# Minibinder edits against a putative SnoaL-like enzyme

The target was a putative bacterial SnoaL-like aldol condensation-catalyzing enzyme.

Target sequence: MPPSLEDNKATVLDFYEVGLNQRDFEAASKLIGPRYVQHNPLIADGIEGFRDFLGYLATEFPQLRAEVKSVFADGDYVIGHVHGIRVPGQRGTAIVDIFRLEDGKIVEHWDVMQPIPEDAANQNGMF

Starting binder sequence: MSPRAKRLLVEVRDAFRAAKADPGNVPALIARVRKTIADPGYAEARGVLRIFLIPAVQEFPDSRELRELLEQAKR

The predicted pose of the binder on its target:
């Protein structure tokens, strides 16, 4: 049985928790497929690039939290709308991640990020 | 990651933060990265060092030295 859209959402939610919030490479690596294509310019391709990125986060932002506000799925893609808080007490960053999955494993990742400004032209927030 | 490699990366982090606060510290950042590359712990630290160097090159695009060090860390 191929993974459902809800199965793929659950995999990405697990990835946020074990990967970013716990920075547990061993647990997160089980959610990643045999190939991992990275489009974030700070992160090298493949599983080794992901390992290095988690090491970087553990060094630079050891208290980082990713608060997933919304998750959407369509076909093989999952989109996360995330409040990233790299340093407790700061406003943080609005993040959109796009993941592609094959056979229930994450195989490709893109993101865009915007620092949350103090002043805004509207009162709606970014989430 | 070993305590030695973690210590190297913390020192790079601190040197980068100092250079961001005052670009007059870019030579010290370069020196710190060179010391890191020469250290026995470099092989273990290299991948993370590369990630630190990408934004460093973006912050200080006129530094040929930082670009050369980034290319070295990619190898």
């Amino acid at each position: 049985m191929p993974p459902s859209l809800e199965d793929n959402k659950a995999t990405v939610l697990d990835f946020y928790e074990v990967g970013l919030n716990q920075r547990d490479f061993e647990a997160a690596s089980k959610l990643i497929g045999p190939r991992y294509v990275q489009h974030n310019p700070l992160i090298a391709d493949g599983i080794e690039g992901f390992r290095d990125f988690l090491g970087y986060l553990a060094t630079e932002f050891p208290q980082l939290r990713a608060e997933v506000k919304s998750v959407f799925a369509d076909g093989d893609y999952v989109i996360g709308h995330v409040h990233g808080i790299r340093v407790p007490g700061q406003r943080g960053t609005a993040i959109v991640d796009i993941f592609r999955l094959e056979d229930g494993k994450i195989v490709e990742h893109w993101d865009v990020m915007q620092p949350i400004p103090e002043d805004a032209a509207n009162q709606n927030g970014m989430f | 990651m070993s305590p030695r490699a973690k210590r190297l990366l913390v020192e790079v982090r601190d040197a980068f933060r100092a250079a961001k606060a005052d670009p007059g510290n870019v030579p010290a950042l370069i020196a710190r990265v060179r010391k890191t590359i020469a250290d026995p712990g470099y092989a273990e630290a290299r991948g993370v060092l590369r990630i630190f160097l990408i934004p460093a090159v973006q912050e200080f695009p006129d530094s040929r030295e930082l670009r050369e060090l980034l290319e070295q860390a990619k190898r």

All structures were computed models of binder and target, and the binding outcomes were predicted from them, not measured.

## Binder positions facing the Leu42 loop and Glu60, and their surroundings

Design 1 combined p.Glu44Ser and p.Ile54Phe, and scored far below the starting binder, which served as the reference until a design surpassed it. In helix 3 of the binder, Ile54 had rested against Leu42 in a target loop, while Glu44 had no persistent contact with the target. The edited binder could not be placed reliably. A rigid phenyl ring may have fitted poorly beside the loop, but the effects of the two edits could not be separated, and neither was kept.

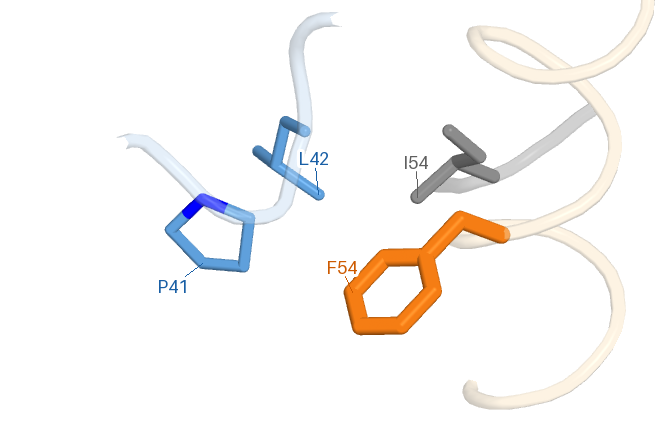
The p.Ile54Phe edit beside target Pro41 and Leu42, with the old side chain in gray, the new one in orange and target residues in blue. These views use one predicted model apiece and draw its polar contacts as dashes; a bond that most other predictions lack is treated as absent in the text.

Design 2 introduced p.Phe16Leu in helix 1, and predicted binding was improved. Neither side chain engaged the target consistently, so the contacts did not explain the gain. The smaller, still hydrophobic leucine may have altered packing within the binder. This design became the reference.

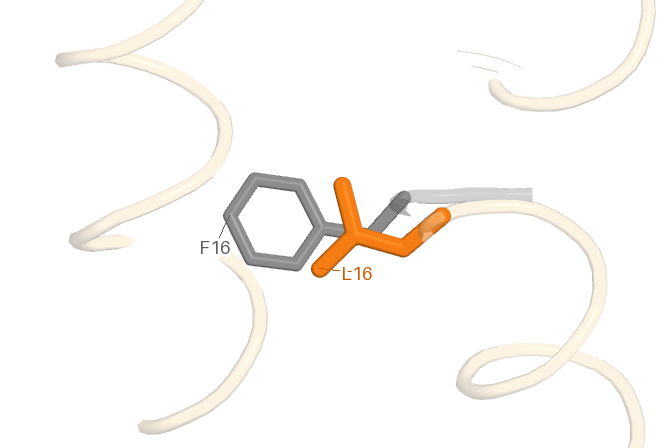
The p.Phe16Leu edit, with no target residue near enough to be drawn.

With p.Arg13Thr, design 3 was expected to be a much weaker binder than the reference. From helix 1, Arg13 had hydrogen-bonded to the backbone of target Thr59 and lain against Thr59 and Glu60. Arginine suits such a site because its long stem offers a packing surface and its tip donates hydrogen bonds. Threonine was probably too short to do the same, and no dependable complex emerged. Arg13 was retained.

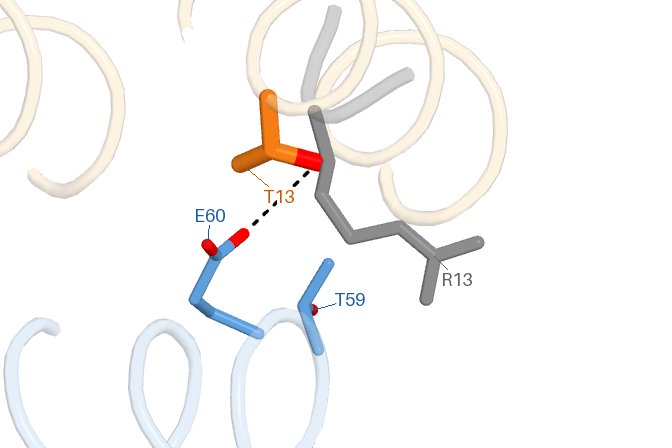
The p.Arg13Thr edit with target Thr59 and Glu60.

Design 4 carried p.Arg17Ala, and computed binding went down sharply. One helical turn beyond Arg13, binder Arg17 had formed a salt bridge with target Glu60 and a hydrogen bond to its backbone. The methyl group of alanine can provide neither, which plausibly explained why the binder's position on the target became uncertain. The edit was discarded.

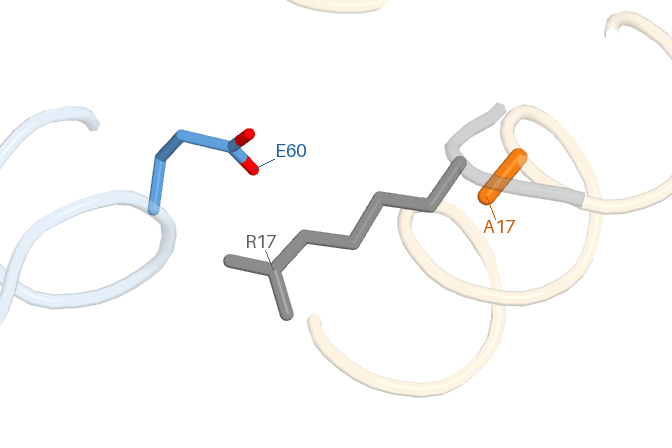
The p.Arg17Ala edit with target Glu60.

## The helix 3 face and the neighboring binder helices

Design 5 paired p.Ile30Val in helix 2 with p.Ala73Val in helix 4, and scored above the reference. Neither binder position made lasting contact with the target before or after the change. One side chain shrank and the other grew, which might have adjusted the fold, but the contacts offered no explanation and neither edit could be credited alone. Both joined Leu16 in the new reference.

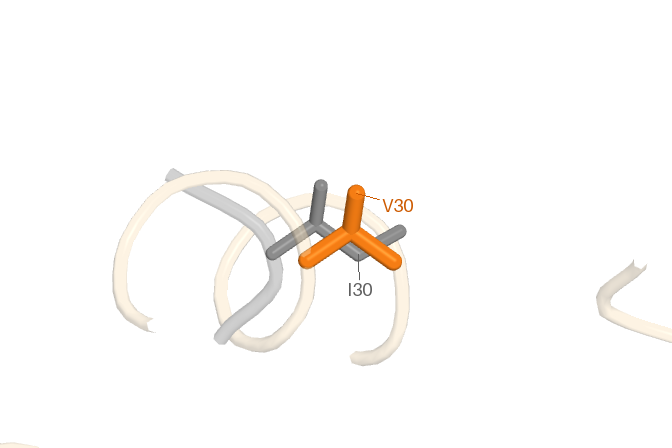
The p.Ile30Val edit, with no target residue within drawing distance.

In design 6, p.Phe52Arg was predicted to weaken binding greatly. Phe52, in binder helix 3, had packed against target Tyr56, Thr59 and Glu60, whereas the arginine variant yielded no trustworthy arrangement of the two chains. Although a positive charge might seem a good match for Glu60, the result suggested that this spot favored a nonpolar ring lying against the tyrosine and the carbon portions of its neighbors. The reference kept Phe52.

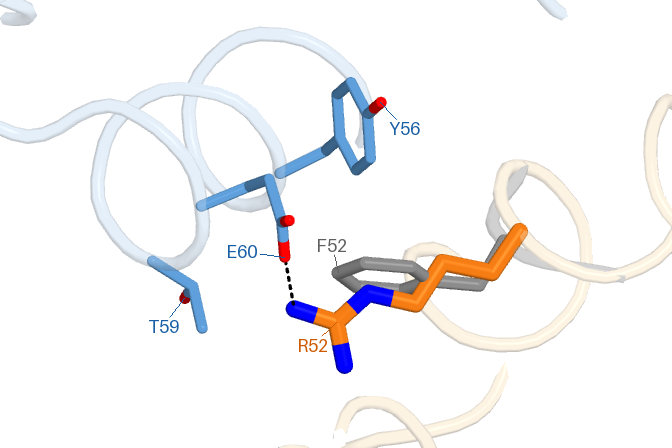
The p.Phe52Arg edit with target Tyr56, Thr59 and Glu60.

Design 7 made two edits in helix 3, p.Gly47Ala and p.Ile51Ala, and predicted binding was strongly reduced. Binder Gly47 had only grazed target Asp52, while Ile51 had nestled against target Asp52, Phe53 and Tyr56. The variant could not be docked with confidence. Trimming isoleucine may have removed hydrophobic packing against the aromatic residues, and adding a methyl group at position 47 may have crowded the target. Either could have been responsible, and both edits were dropped.

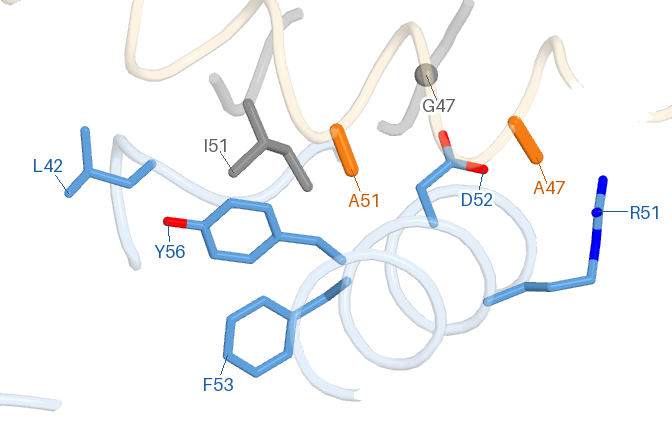
The p.Ile51Ala and p.Gly47Ala edits with target Leu42, Arg51, Asp52, Phe53 and Tyr56.

Design 8 introduced p.Ile37Met in helix 2, and predicted binding was essentially unchanged. Neither the branched isoleucine nor the more flexible methionine touched the target steadily. The position appeared to tolerate this exchange of similarly sized hydrophobic residues, and the reference stayed as it was.

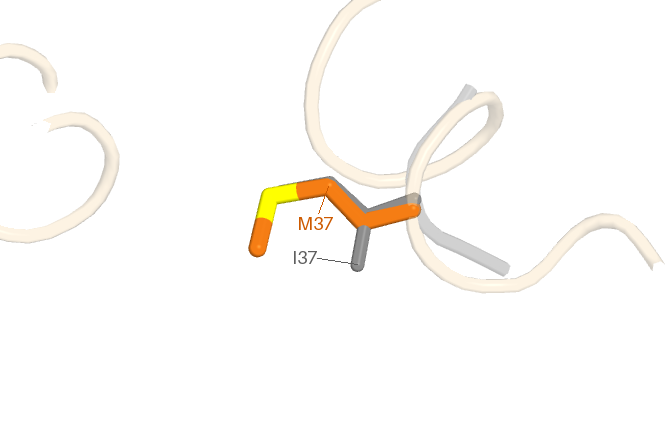
The p.Ile37Met edit, with no target residue close enough to be shown.

Design 9 combined p.Phe52Tyr and p.Val57Ala, both in helix 3, and was expected to be a far weaker binder. The first edit added a hydroxyl to the ring that had lain against target Tyr56, Thr59 and Glu60. The second shortened a side chain with no regular target contact. The model gave no reliable binding mode, and this design alone could not show which edit mattered. Neither was adopted.

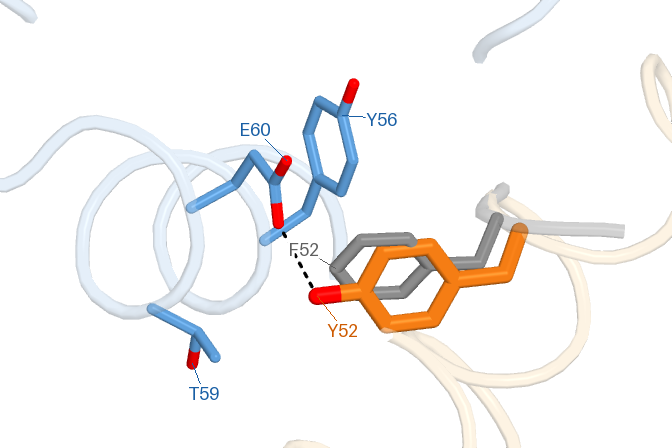
The p.Phe52Tyr edit of design 9 with target Tyr56, Thr59 and Glu60.

Design 10 carried p.Phe52Tyr by itself and scored far below the reference. Once again, a complex in which the ring met target Tyr56, Thr59 and Glu60 gave way to an uncertain one. The tyrosine was thus sufficient for a large predicted loss, leaving the effect of p.Val57Ala unknown. Its hydroxyl may have lacked room or a hydrogen-bonding partner, so an aromatic ring alone was evidently not enough. Phe52 remained.

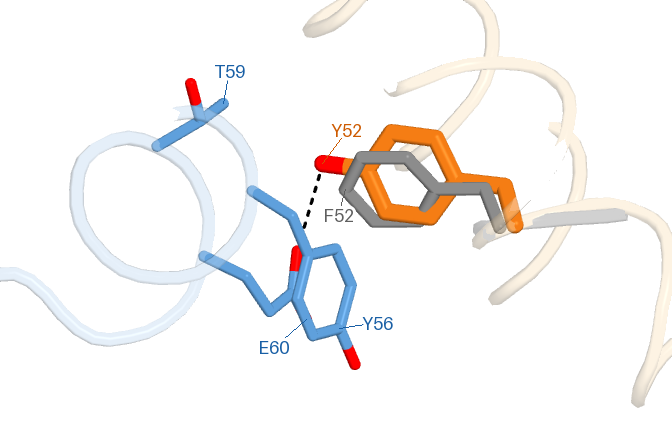
The p.Phe52Tyr edit of design 10 with target Tyr56, Thr59 and Glu60.

## The Thr59–Glu60 patch and the Asp52 edge

With p.Arg13Tyr in design 11, computed binding went down steeply. In the reference, binder Arg13 had packed on target Thr59 and Glu60 and bonded to the Thr59 backbone, but with tyrosine no convincing complex was found. Tyrosine is large and can donate a hydrogen bond, yet it is rigid and uncharged. Taken with the threonine result, this suggested that the site favored arginine's combination of reach, flexibility and charge. The edit was not kept.

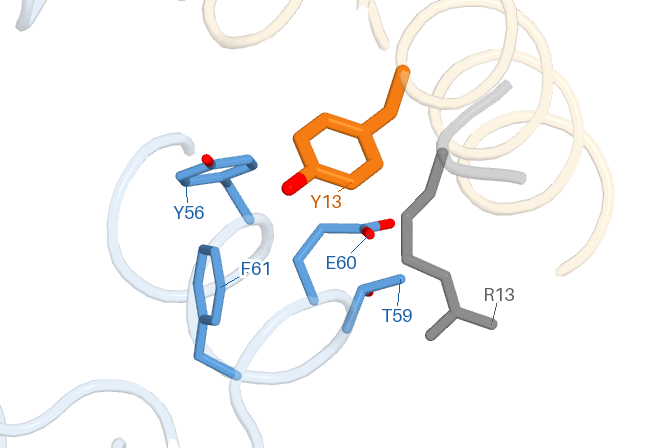
The p.Arg13Tyr edit with target Tyr56, Thr59, Glu60 and Phe61.

Design 12 introduced p.Arg17Asn, and predicted binding was greatly reduced. The short, neutral asparagine made no stable target contact, so the salt bridge and backbone hydrogen bond from position 17 to target Glu60 disappeared. Binder Arg13 formed a salt bridge with Glu60 instead, but gave up its hydrogen bond and packing with target Thr59. Binder Val48 also lost contact with target Asp52, while binder Arg50 gained a salt bridge to that residue.

The new ion pairs evidently did not compensate. As with alanine, the likely problem was the loss of a long, positive side chain, whose hold on Glu60 may also have left Arg13 free to engage Thr59. Arg17 was retained.

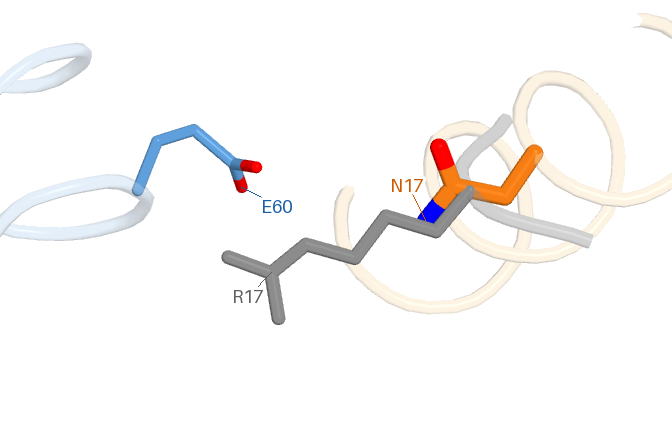
The p.Arg17Asn edit with target Glu60.

In design 13, p.Gly47Leu was predicted to weaken binding by a wide margin. Binder Gly47 had just brushed target Asp52, and the leucine variant had no well-defined position on the target. Glycine's lack of a side chain may have let helix 3 approach closely, whereas leucine would put nonpolar bulk against an acidic surface. This reading also fitted design 7, though that design did not isolate the alanine. The glycine stayed.

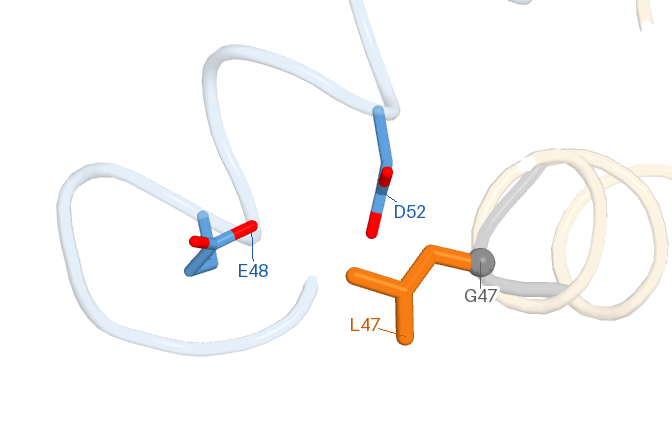
The p.Gly47Leu variant laid onto the earlier design's pose, with target Glu48 and Asp52.

Design 14, carrying p.Phe52Lys, was expected to be a much weaker binder than the reference. It exchanged the ring that had contacted target Tyr56, Thr59 and Glu60 for a flexible, charged chain, and the complex could no longer be modeled with confidence. Arginine, tyrosine and lysine all end in polar groups, so their shared outcome pointed to a preference for a flat, wholly nonpolar side chain. Phe52 was kept.

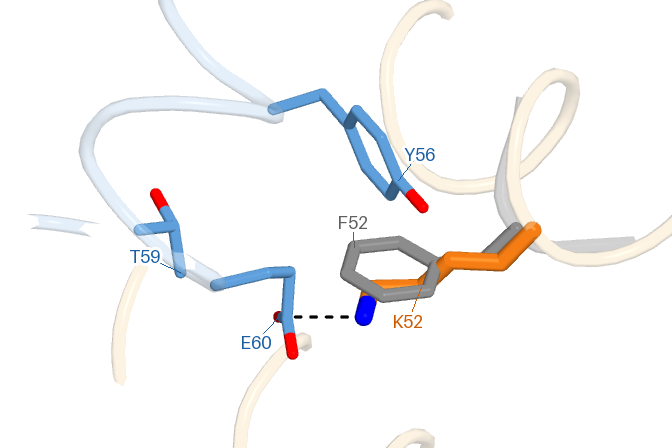
The p.Phe52Lys edit with target Tyr56, Thr59 and Glu60.

## The surface between Leu42 and Tyr56

Design 15 introduced p.Pro55Leu in helix 3, and computed binding went up. Binder Pro55 had made only glancing contact with target Leu42, whereas leucine packed against both Leu42 and Tyr56. Binder Arg50 also formed the salt bridge to target Asp52 that had been present in the starting design but absent from the reference. Leucine probably filled the hydrophobic space between the target's loop and helix, and restoring a backbone amide hydrogen may have steadied the binder helix too. This design became the reference.

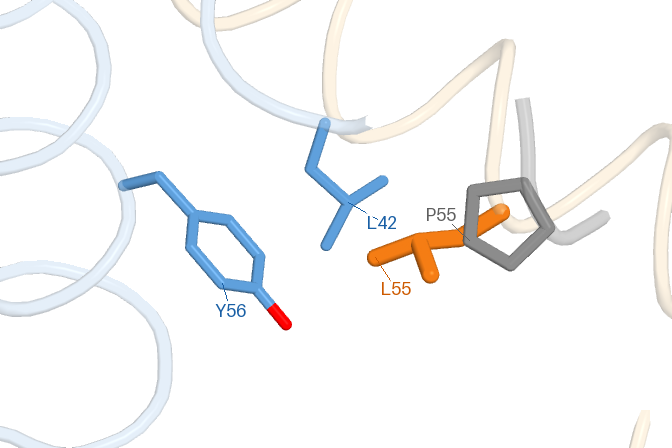
The p.Pro55Leu edit with target Leu42 and Tyr56.

Design 16 made the edit p.Leu55Phe and scored below the new reference. Phenylalanine contacted target Leu42 and Tyr56 just as leucine had, so the contacts alone did not explain the decline. The larger, stiffer ring may have matched the available space less well. Leu55 was retained.

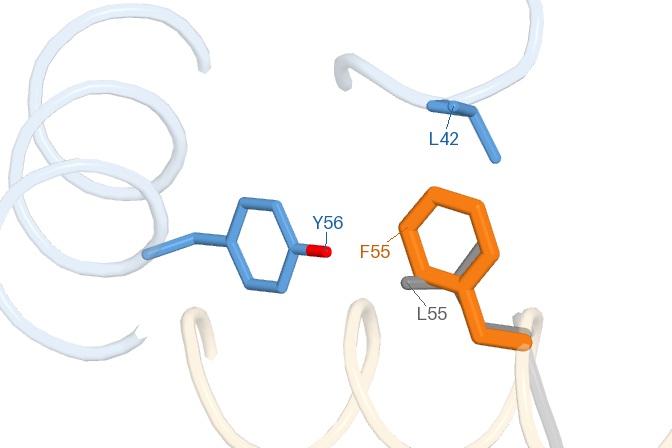
The p.Leu55Phe edit with target Leu42 and Tyr56.

## The complete interface

Design 15 was the best overall, carrying p.Phe16Leu, p.Ile30Val, p.Pro55Leu and p.Ala73Val. It was expected to be a far stronger binder than the starting design, and its interface was predicted with confidence.

Final binder sequence: MSPRAKRLLVEVRDALRAAKADPGNVPALVARVRKTIADPGYAEARGVLRIFLILAVQEFPDSRELRELLEQVKR

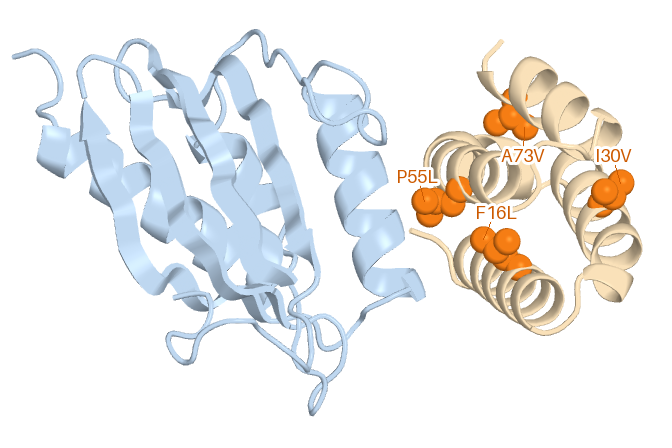
The whole final complex, with the target in pale blue, the binder in pale orange and the side chains that differ from the start as orange spheres.

The predictions favored a nonpolar face on binder helix 3, laid against the target helix around Tyr56 and the Leu42 loop. Phe52 covered target Tyr56, Thr59 and Glu60, and Leu55 reached Leu42 and Tyr56. Binder Val48 packed on target Asp52, Gly55 and Tyr56, Ile51 on Asp52, Phe53 and Tyr56, and Ile54 on Leu42. Aliphatic residues appeared to suit these three positions, although Val48 was never edited and the other two were changed only in paired edits.

Beside this face, the predictions favored long, positive side chains on binder helix 1: Arg13 for the backbone of target Thr59 and Arg17 for Glu60. Binder Arg50 added a salt bridge to target Asp52, but this varied among models and was not tested directly. Away from the target, Leu16 and the pair of Val30 and Val73 were favored for reasons the contacts did not reveal.

The changes to avoid, according to the predictions, were short or neutral replacements for Arg13 and Arg17, polar or charged groups at binder position 52, and bulk at Gly47. At binder position 55, the target was predicted to prefer a medium-sized aliphatic leucine to either proline or phenylalanine.